User: Which surface of the target does this minibinder cover? The target is a GINS subunit domain-containing protein from an unclassified Candidatus Bathyarchaeota archaeon, possibly just one domain of it.

Target: MSSKAEIEPEREPQPPSTSPEPESVTPLKTVTGELLASIFTSENSLRVVPAEDKTFDINTPPFTQFLVERVLTKMQERDNELVRTGQLDPDKIFSYNIIREGDVIREIVIRNVDADRLRELKSSIRWTLEKMYEKIKSQS

Starting binder: QSEEQEEEQEEFNERAQVILNRIDRRIKRILKRRFERFMRRLRRQGGDERAERRAQQIYEKMENAITLLFAEMFLAALRAFRELLQEEAQQ

The two are predicted to dock like this:
């Protein structure tokens, strides 16, 4: 752990890869400073790793109906259209994979992300996780 | 220029999230108080389990709908602002 970011009290999970491509880390925190997840960003990819002390379930709104269906799937569908019309190489299609243990989200891996989408994803993911957390807290 | 646009987009996104979250929470707080008052009334009237389950289901459906509505508004706002910045960059 290079531990450059002293405001991150909890150890980062494993780094994304042993490849030479560097990643930056952005903590996703609530307005009150509570850590929800860490985002590992490379030039064209994104990994979202929930904080170790947080349990996010895919069935908690608005994860599936908003983040997956309205953001992630739509970006992929758009790229599929570009491939069909010859405007995008099939190897460059936006893709995502939700890694889970049961229904619990362990990691969200997103590939082939341009800069505009990267910004939208970070904001949409932060919104989504914060709302999920609010829901979880209201049930306890 | 590109760095300036990135900062403006990020600032807008953060401010939009703060504002929309505040309104979302406020509406949900009002609904929650009204729902809890209704549930207390049901329990005083003998506690019909079927009526309580239906009321809970209606409340959860309404809360989820509000969550999704604000998520869609947030996304639409982010995209609208991005389009404005892109238009400005072309001038």
């Amino acid at each position: 752990m290079s531990s450059k970011a002293e405001i991150e009290p909890e150890r980062e999970p494993q780094p994304p890869s042993t490849s030479p491509e560097p990643e930056s880390v952005t903590p996703l925190k609530t307005v009150t400073g509570e850590l929800l997840a860490s985002i590992f960003t490379s030039e064209n990819s994104l990994r979202v790793v929930p904080a170790e002390d947080k349990t996010f379930d895919i069935n908690t709104p608005p994860f599936t109906q908003f983040l997956v269906e309205r953001v992630l799937t739509k970006m992929q569908e758009r790229d599929n259209e570009l491939v069909r019309t010859g405007q995008l190489d099939p190897d460059k299609i936006f893709s995502y994979n939700i890694i889970r243990e049961g229904d619990v989200i362990r990691e969200i891996v997103i590939r082939n992300v341009d800069a505009d989408r990267l910004r939208e994803l970070k904001s949409s993911i932060r919104w989504t996780l914060e709302k999920m957390y609010e829901k979880i807290k209201s049930q306890s | 220029q590109s760095e300036e646009q990135e900062e403006e987009q990020e600032e807008f996104n953060e401010r939009a999230q703060v504002i929309l979250n505040r309104i979302d929470r406020r509406i949900k707080r009002i609904l929650k108080r009204r729902f809890e008052r209704f549930m207390r009334r049901l329990r005083r009237q003998g506690g019909d389990e079927r009526a309580e389950r239906r009321a809970q289901q209606i409340y959860e459906k309404m809360e989820n709908a509000i969550t999704l509505l604000f998520a869609e508004m947030f996304l639409a706002a982010l995209r609208a602002f991005r389009e404005l910045l892109q238009e400005e960059a072309q001038q």

Reply: The binder's two helices cover a mostly helical surface, including the target's F66 and its stretch from D116 to K135, plus loop residues P61 and P62. All structures and outcomes here are model predictions, untested by experiment.

User: Summarise what the binder mutation E60Q does to binding.

Reply: Predicted binding is essentially unaltered. E60, in the second helix, has no steady target contact, while glutamine hydrogen-bonds to the target's K135. That bond appears to add little, and the starting design stays.

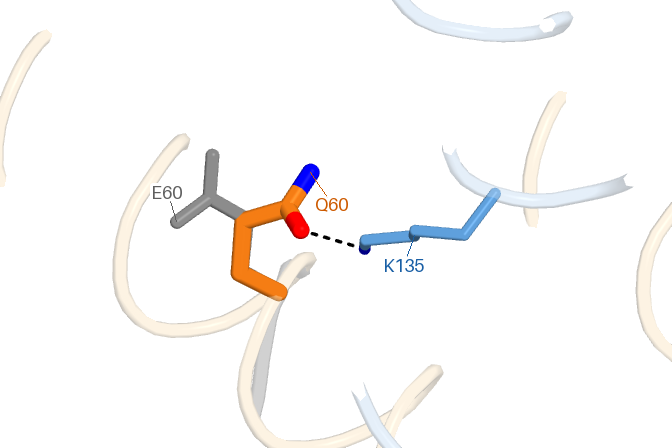
E60Q near the target's K135, with the old side chain gray, the new one orange and target residues blue. Dashes in these pictures mark polar contacts in a single prediction; only those that persist from model to model count as bonds in the text.

User: Any binding benefit from F74I?

Reply: No predicted benefit, no harm. The second-helix phenylalanine rests against the target's S123 and W127; isoleucine keeps only W127. Nearby hydrogen bonds rearrange, perhaps compensating. F74 stays.

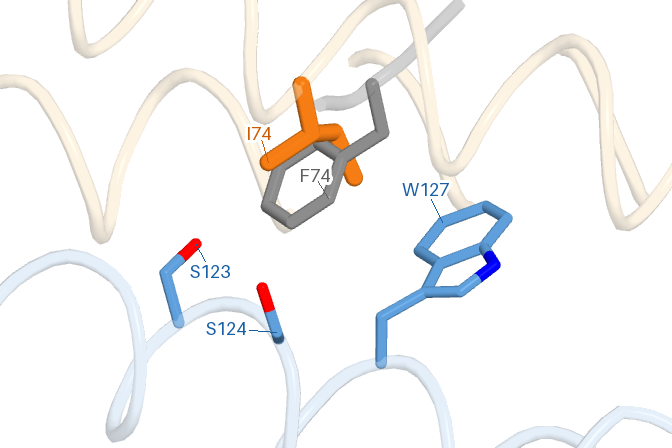
F74I with the target's S123, S124 and W127.

User: Would L20N tighten or loosen the grip on the target?

Reply: Loosen it greatly, the predictions say. Leucine in the first helix packs against the target's W127. Asparagine hydrogen-bonds to it instead, and the binder's N21 and F70 lose their packing there. A polar amide is probably a poor replacement for nonpolar cover on that ring. L20 stays.

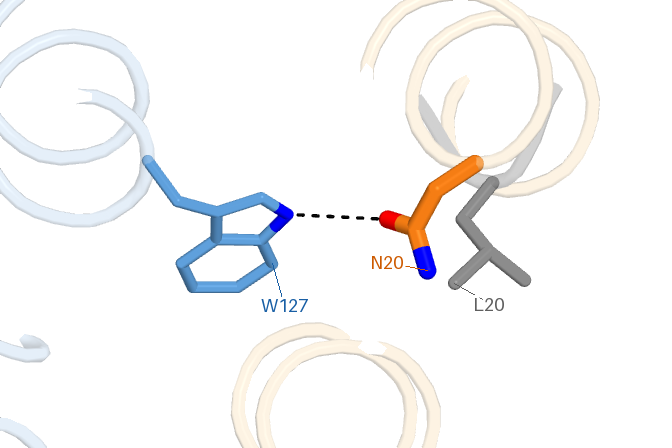
L20N beside the target's W127.

User: Suppose Q17V/L75A were present. Would this become a poorer binder?

Reply: Yes, a far poorer one, as modelled. Q17, in the first helix, lies against the target's R126 and W127 and hydrogen-bonds to E130; valine only grazes the first two. L75, in the second, touches the target's F66, V71 and E120; alanine reaches just F66. Both shorter side chains plausibly leave gaps, but their effects can't be separated. Neither is kept.

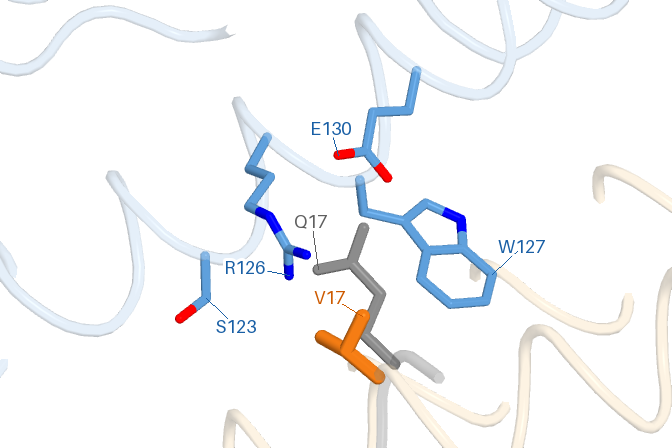
Q17V with the target's S123, R126, W127 and E130.

User: Would A71D make a stronger or weaker candidate?

Reply: Weaker, by prediction. This second-helix alanine nestles against the target's F66 and W127. Aspartate touches P62 and F66 and hydrogen-bonds to W127, but placing a charge among nonpolar rings likely costs more than the bond returns. The starting design stands.

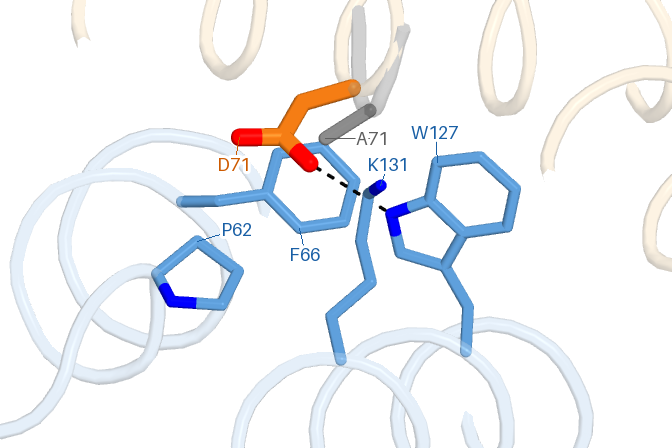
A71D among the target's P62, F66, W127 and K131.

User: How would you summarise the effect of A71S?

Reply: Enhanced binding is predicted. Serine retains alanine's packing against the target's F66 and W127 and adds a hydrogen bond to W127. Small and neutral, it seems to offer the bond without aspartate's charge penalty. This becomes the best design so far, and the next mutations build on it.

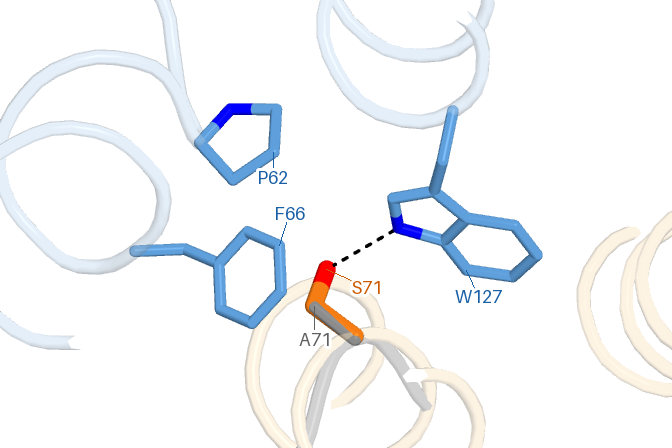
A71S with the target's P62, F66 and W127.

User: Does R82N bring any benefit?

Reply: None is expected, nor any harm. R82, late in the second helix, leans on the target's D116 and forms a salt bridge with E120. Asparagine merely brushes D116 and R119. The binder's R79 also pairs with E120, which may make the loss tolerable. R82 stays.

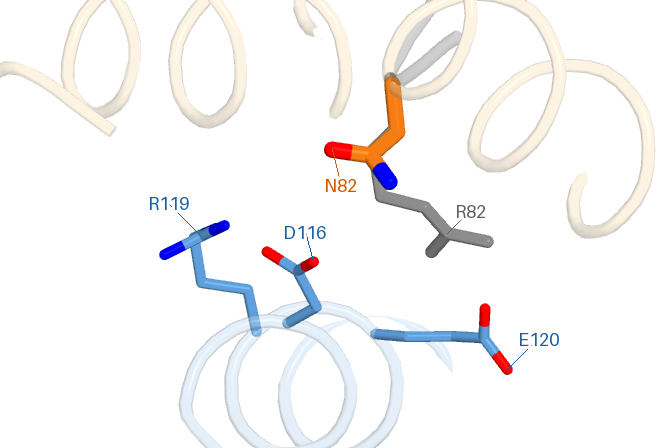
R82N near the target's D116, R119 and E120.

User: Would L78I tighten or loosen the grip?

Reply: Neither, by prediction. This second-helix leucine hardly reaches the target's S123, while isoleucine packs against E120. Trading one light nonpolar contact for another seems to matter little, so L78 stays.

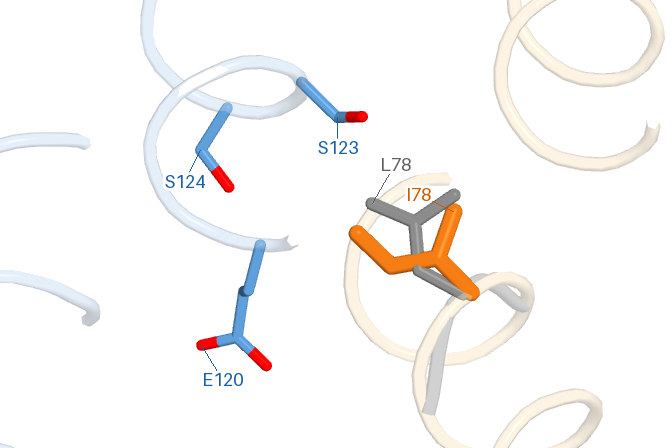
L78I with the target's E120, S123 and S124.

User: With Q9M/Q17W, would it be a poorer binder?

Reply: No, it is modelled as about as good as before. In the first helix, methionine settles against the target's R119, which Q9 only skims. Tryptophan keeps Q17's packing on the target's R126 and W127 and spreads over T30, V31 and E130, but loses the hydrogen bond to E130. Gains and losses may cancel. Neither mutation is kept.

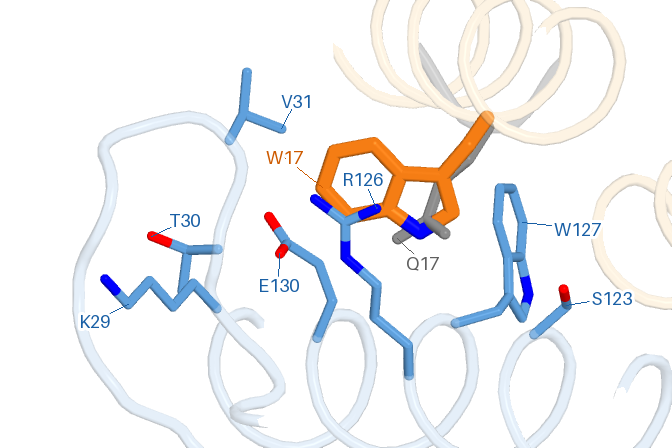
Q17W with the target's T30, V31, R126, W127 and E130.

User: Is F70Y a stronger or weaker candidate?

Reply: Neither; it is predicted to be equivalent. Both rings pack from the second helix against the target's W127, and tyrosine's hydroxyl finds no target partner. The binder keeps F70.

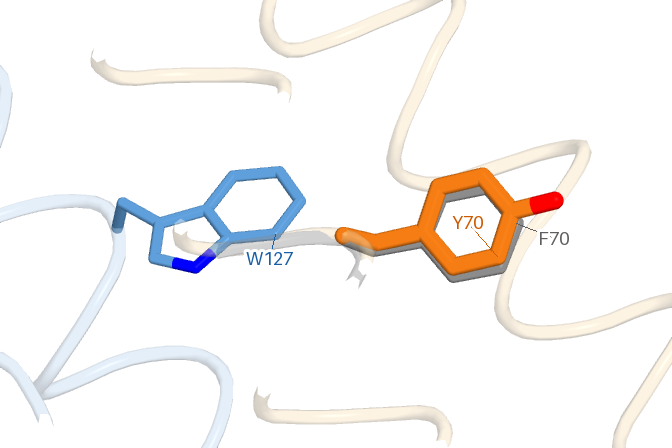
F70Y beside the target's W127.

User: Summarise the consequence of S71W/L75N.

Reply: Sharply reduced predicted binding. The binder's S71 fits against the target's F66 and W127, and L75 against F66, V71 and E120. The candidate has no reliable bound arrangement, so its contacts are unknown. Crowding at 71 or polarity at 75 could be responsible. Both mutations are dropped.

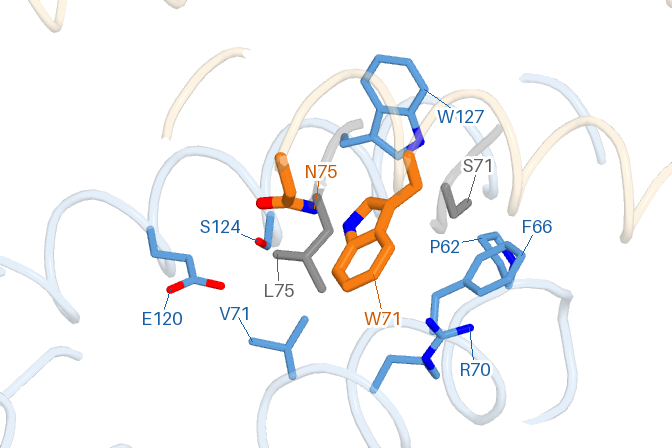
S71W/L75N with the target's F66, V71, E120 and W127.

User: Any benefit from S71W alone?

Reply: None. It's a major predicted liability, again without a trustworthy bound structure. Tryptophan probably cannot fit where serine tucks against the target's F66 and W127. It is enough by itself to cause a large loss, leaving L75N's effect unknown. S71 stays.

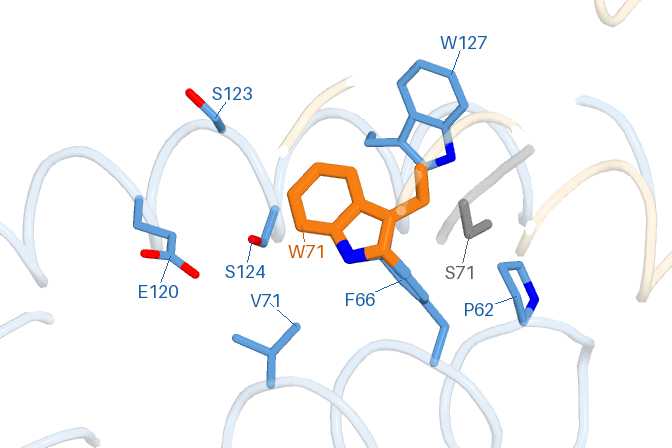
S71W with the target's P62, F66, S124 and W127.

User: Would L20M/S71R tighten or loosen the hold?

Reply: Loosen it severely, in the predictions. Both original residues contact the target's W127, and the candidate cannot be placed with confidence. A long, charged arginine at 71 is the likelier cause, given the aspartate and tryptophan results, but methionine's part isn't isolated. Neither is kept.

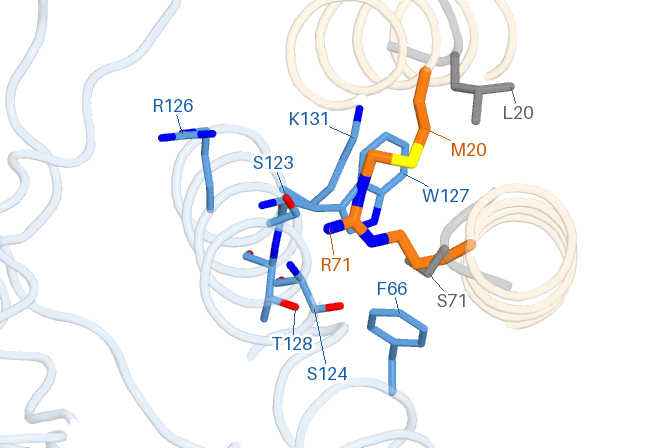
L20M/S71R laid onto the earlier design's pose, with the target's F66, S124, W127 and K131.

User: Suppose N21K/D24W were present. Would binding be poorer?

Reply: Yes, predicted binding is poorer. In the first helix, N21 hydrogen-bonds to the target's E130 and K131; lysine instead forms a salt bridge with E130 and rests on K131. Tryptophan packs against the target's K131 and E134, ending D24's salt bridge with the former and its like-charge proximity to the latter. Losing polar bonds to K131 may explain the decline, though neither mutation can be singled out. Both are dropped.

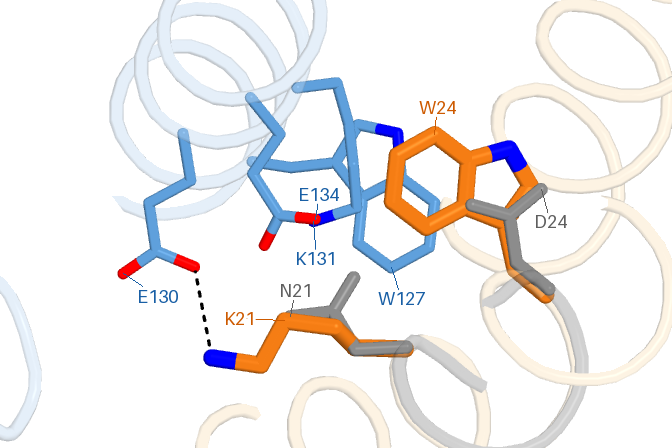
N21K/D24W with the target's W127, E130, K131 and E134.

User: Would E72R/L78V be a stronger or weaker candidate?

Reply: Neither; it seems equivalent in the predictions. In the second helix, arginine still packs against the target's R70 but turns E72's salt bridge into a like-charge pairing. Valine loses L78's faint touch on the target's S123. The contacts don't explain why the charge reversal is tolerated. The A71S design remains the best so far.

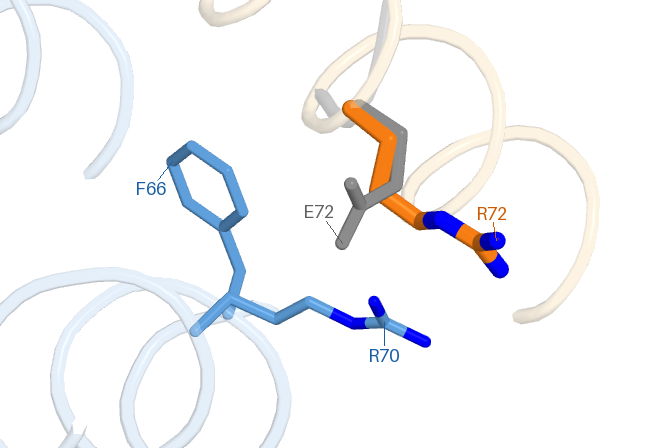
E72R with the target's F66 and R70.

User: What is the binding consequence of Q17Y/N21H?

Reply: Enhanced predicted binding. Tyrosine preserves Q17's packing on the target's R126 and W127 and its hydrogen bond to E130, while adding contact with V31 and hydrogen bonds to the backbone of R126 and W127. Histidine keeps N21's bond to the target's K131, trading the one to E130 for packing on V31 and E130. The binder's E14 also gains a salt bridge with the target's R126, while its N13 lets go of S123. Rings that both pack and hydrogen-bond appear to suit this patch, though the credit belongs to the pair. Both are kept.

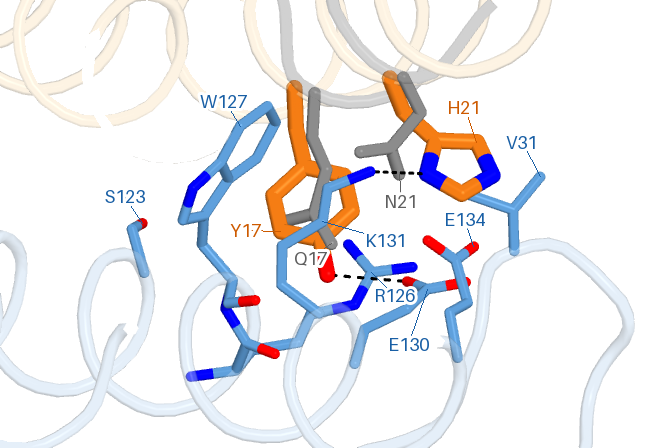
Q17Y/N21H with the target's V31, R126, W127, E130 and K131.

User: Which design is best overall?

Reply: The one carrying Q17Y/N21H/A71S, which is predicted to bind better than the start, with a confidently modelled interface.

Its sequence: QSEEQEEEQEEFNERAYVILHRIDRRIKRILKRRFERFMRRLRRQGGDERAERRAQQIYEKMENAITLLFSEMFLAALRAFRELLQEEAQQ

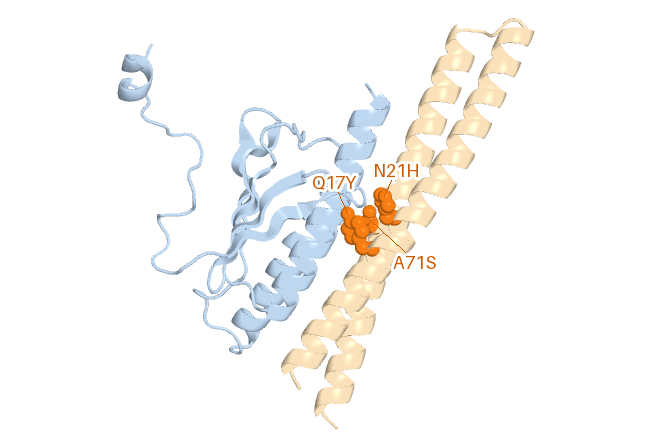
The final complex, with the target pale blue, the binder pale orange and side chains differing from the start as orange spheres.

User: What does this target want from a binder?

Reply: The predictions favor close packing around the target's W127 and F66. Binder position 20 does best with nonpolar leucine, and 71 with a small, neutral hydrogen-bonding residue such as serine. Leucine at 75 is worth keeping, although it is only ever changed alongside another position. Tyrosine 17 with histidine 21 adds packing toward the target's V31 while holding polar bonds to E130 and K131, which the binder's D24 also engages.

Binder positions 70 and 74 touch the target's W127 but tolerate the hydrophobic substitutes tried, and 60, 72, 78 and 82 look forgiving. The predictions argue against asparagine at 20, bulk or charge at 71, shortening 17 and 75 together, and pairing lysine 21 with tryptophan 24. An extra hydrogen bond seems to help only when the surrounding packing survives and no charge is buried.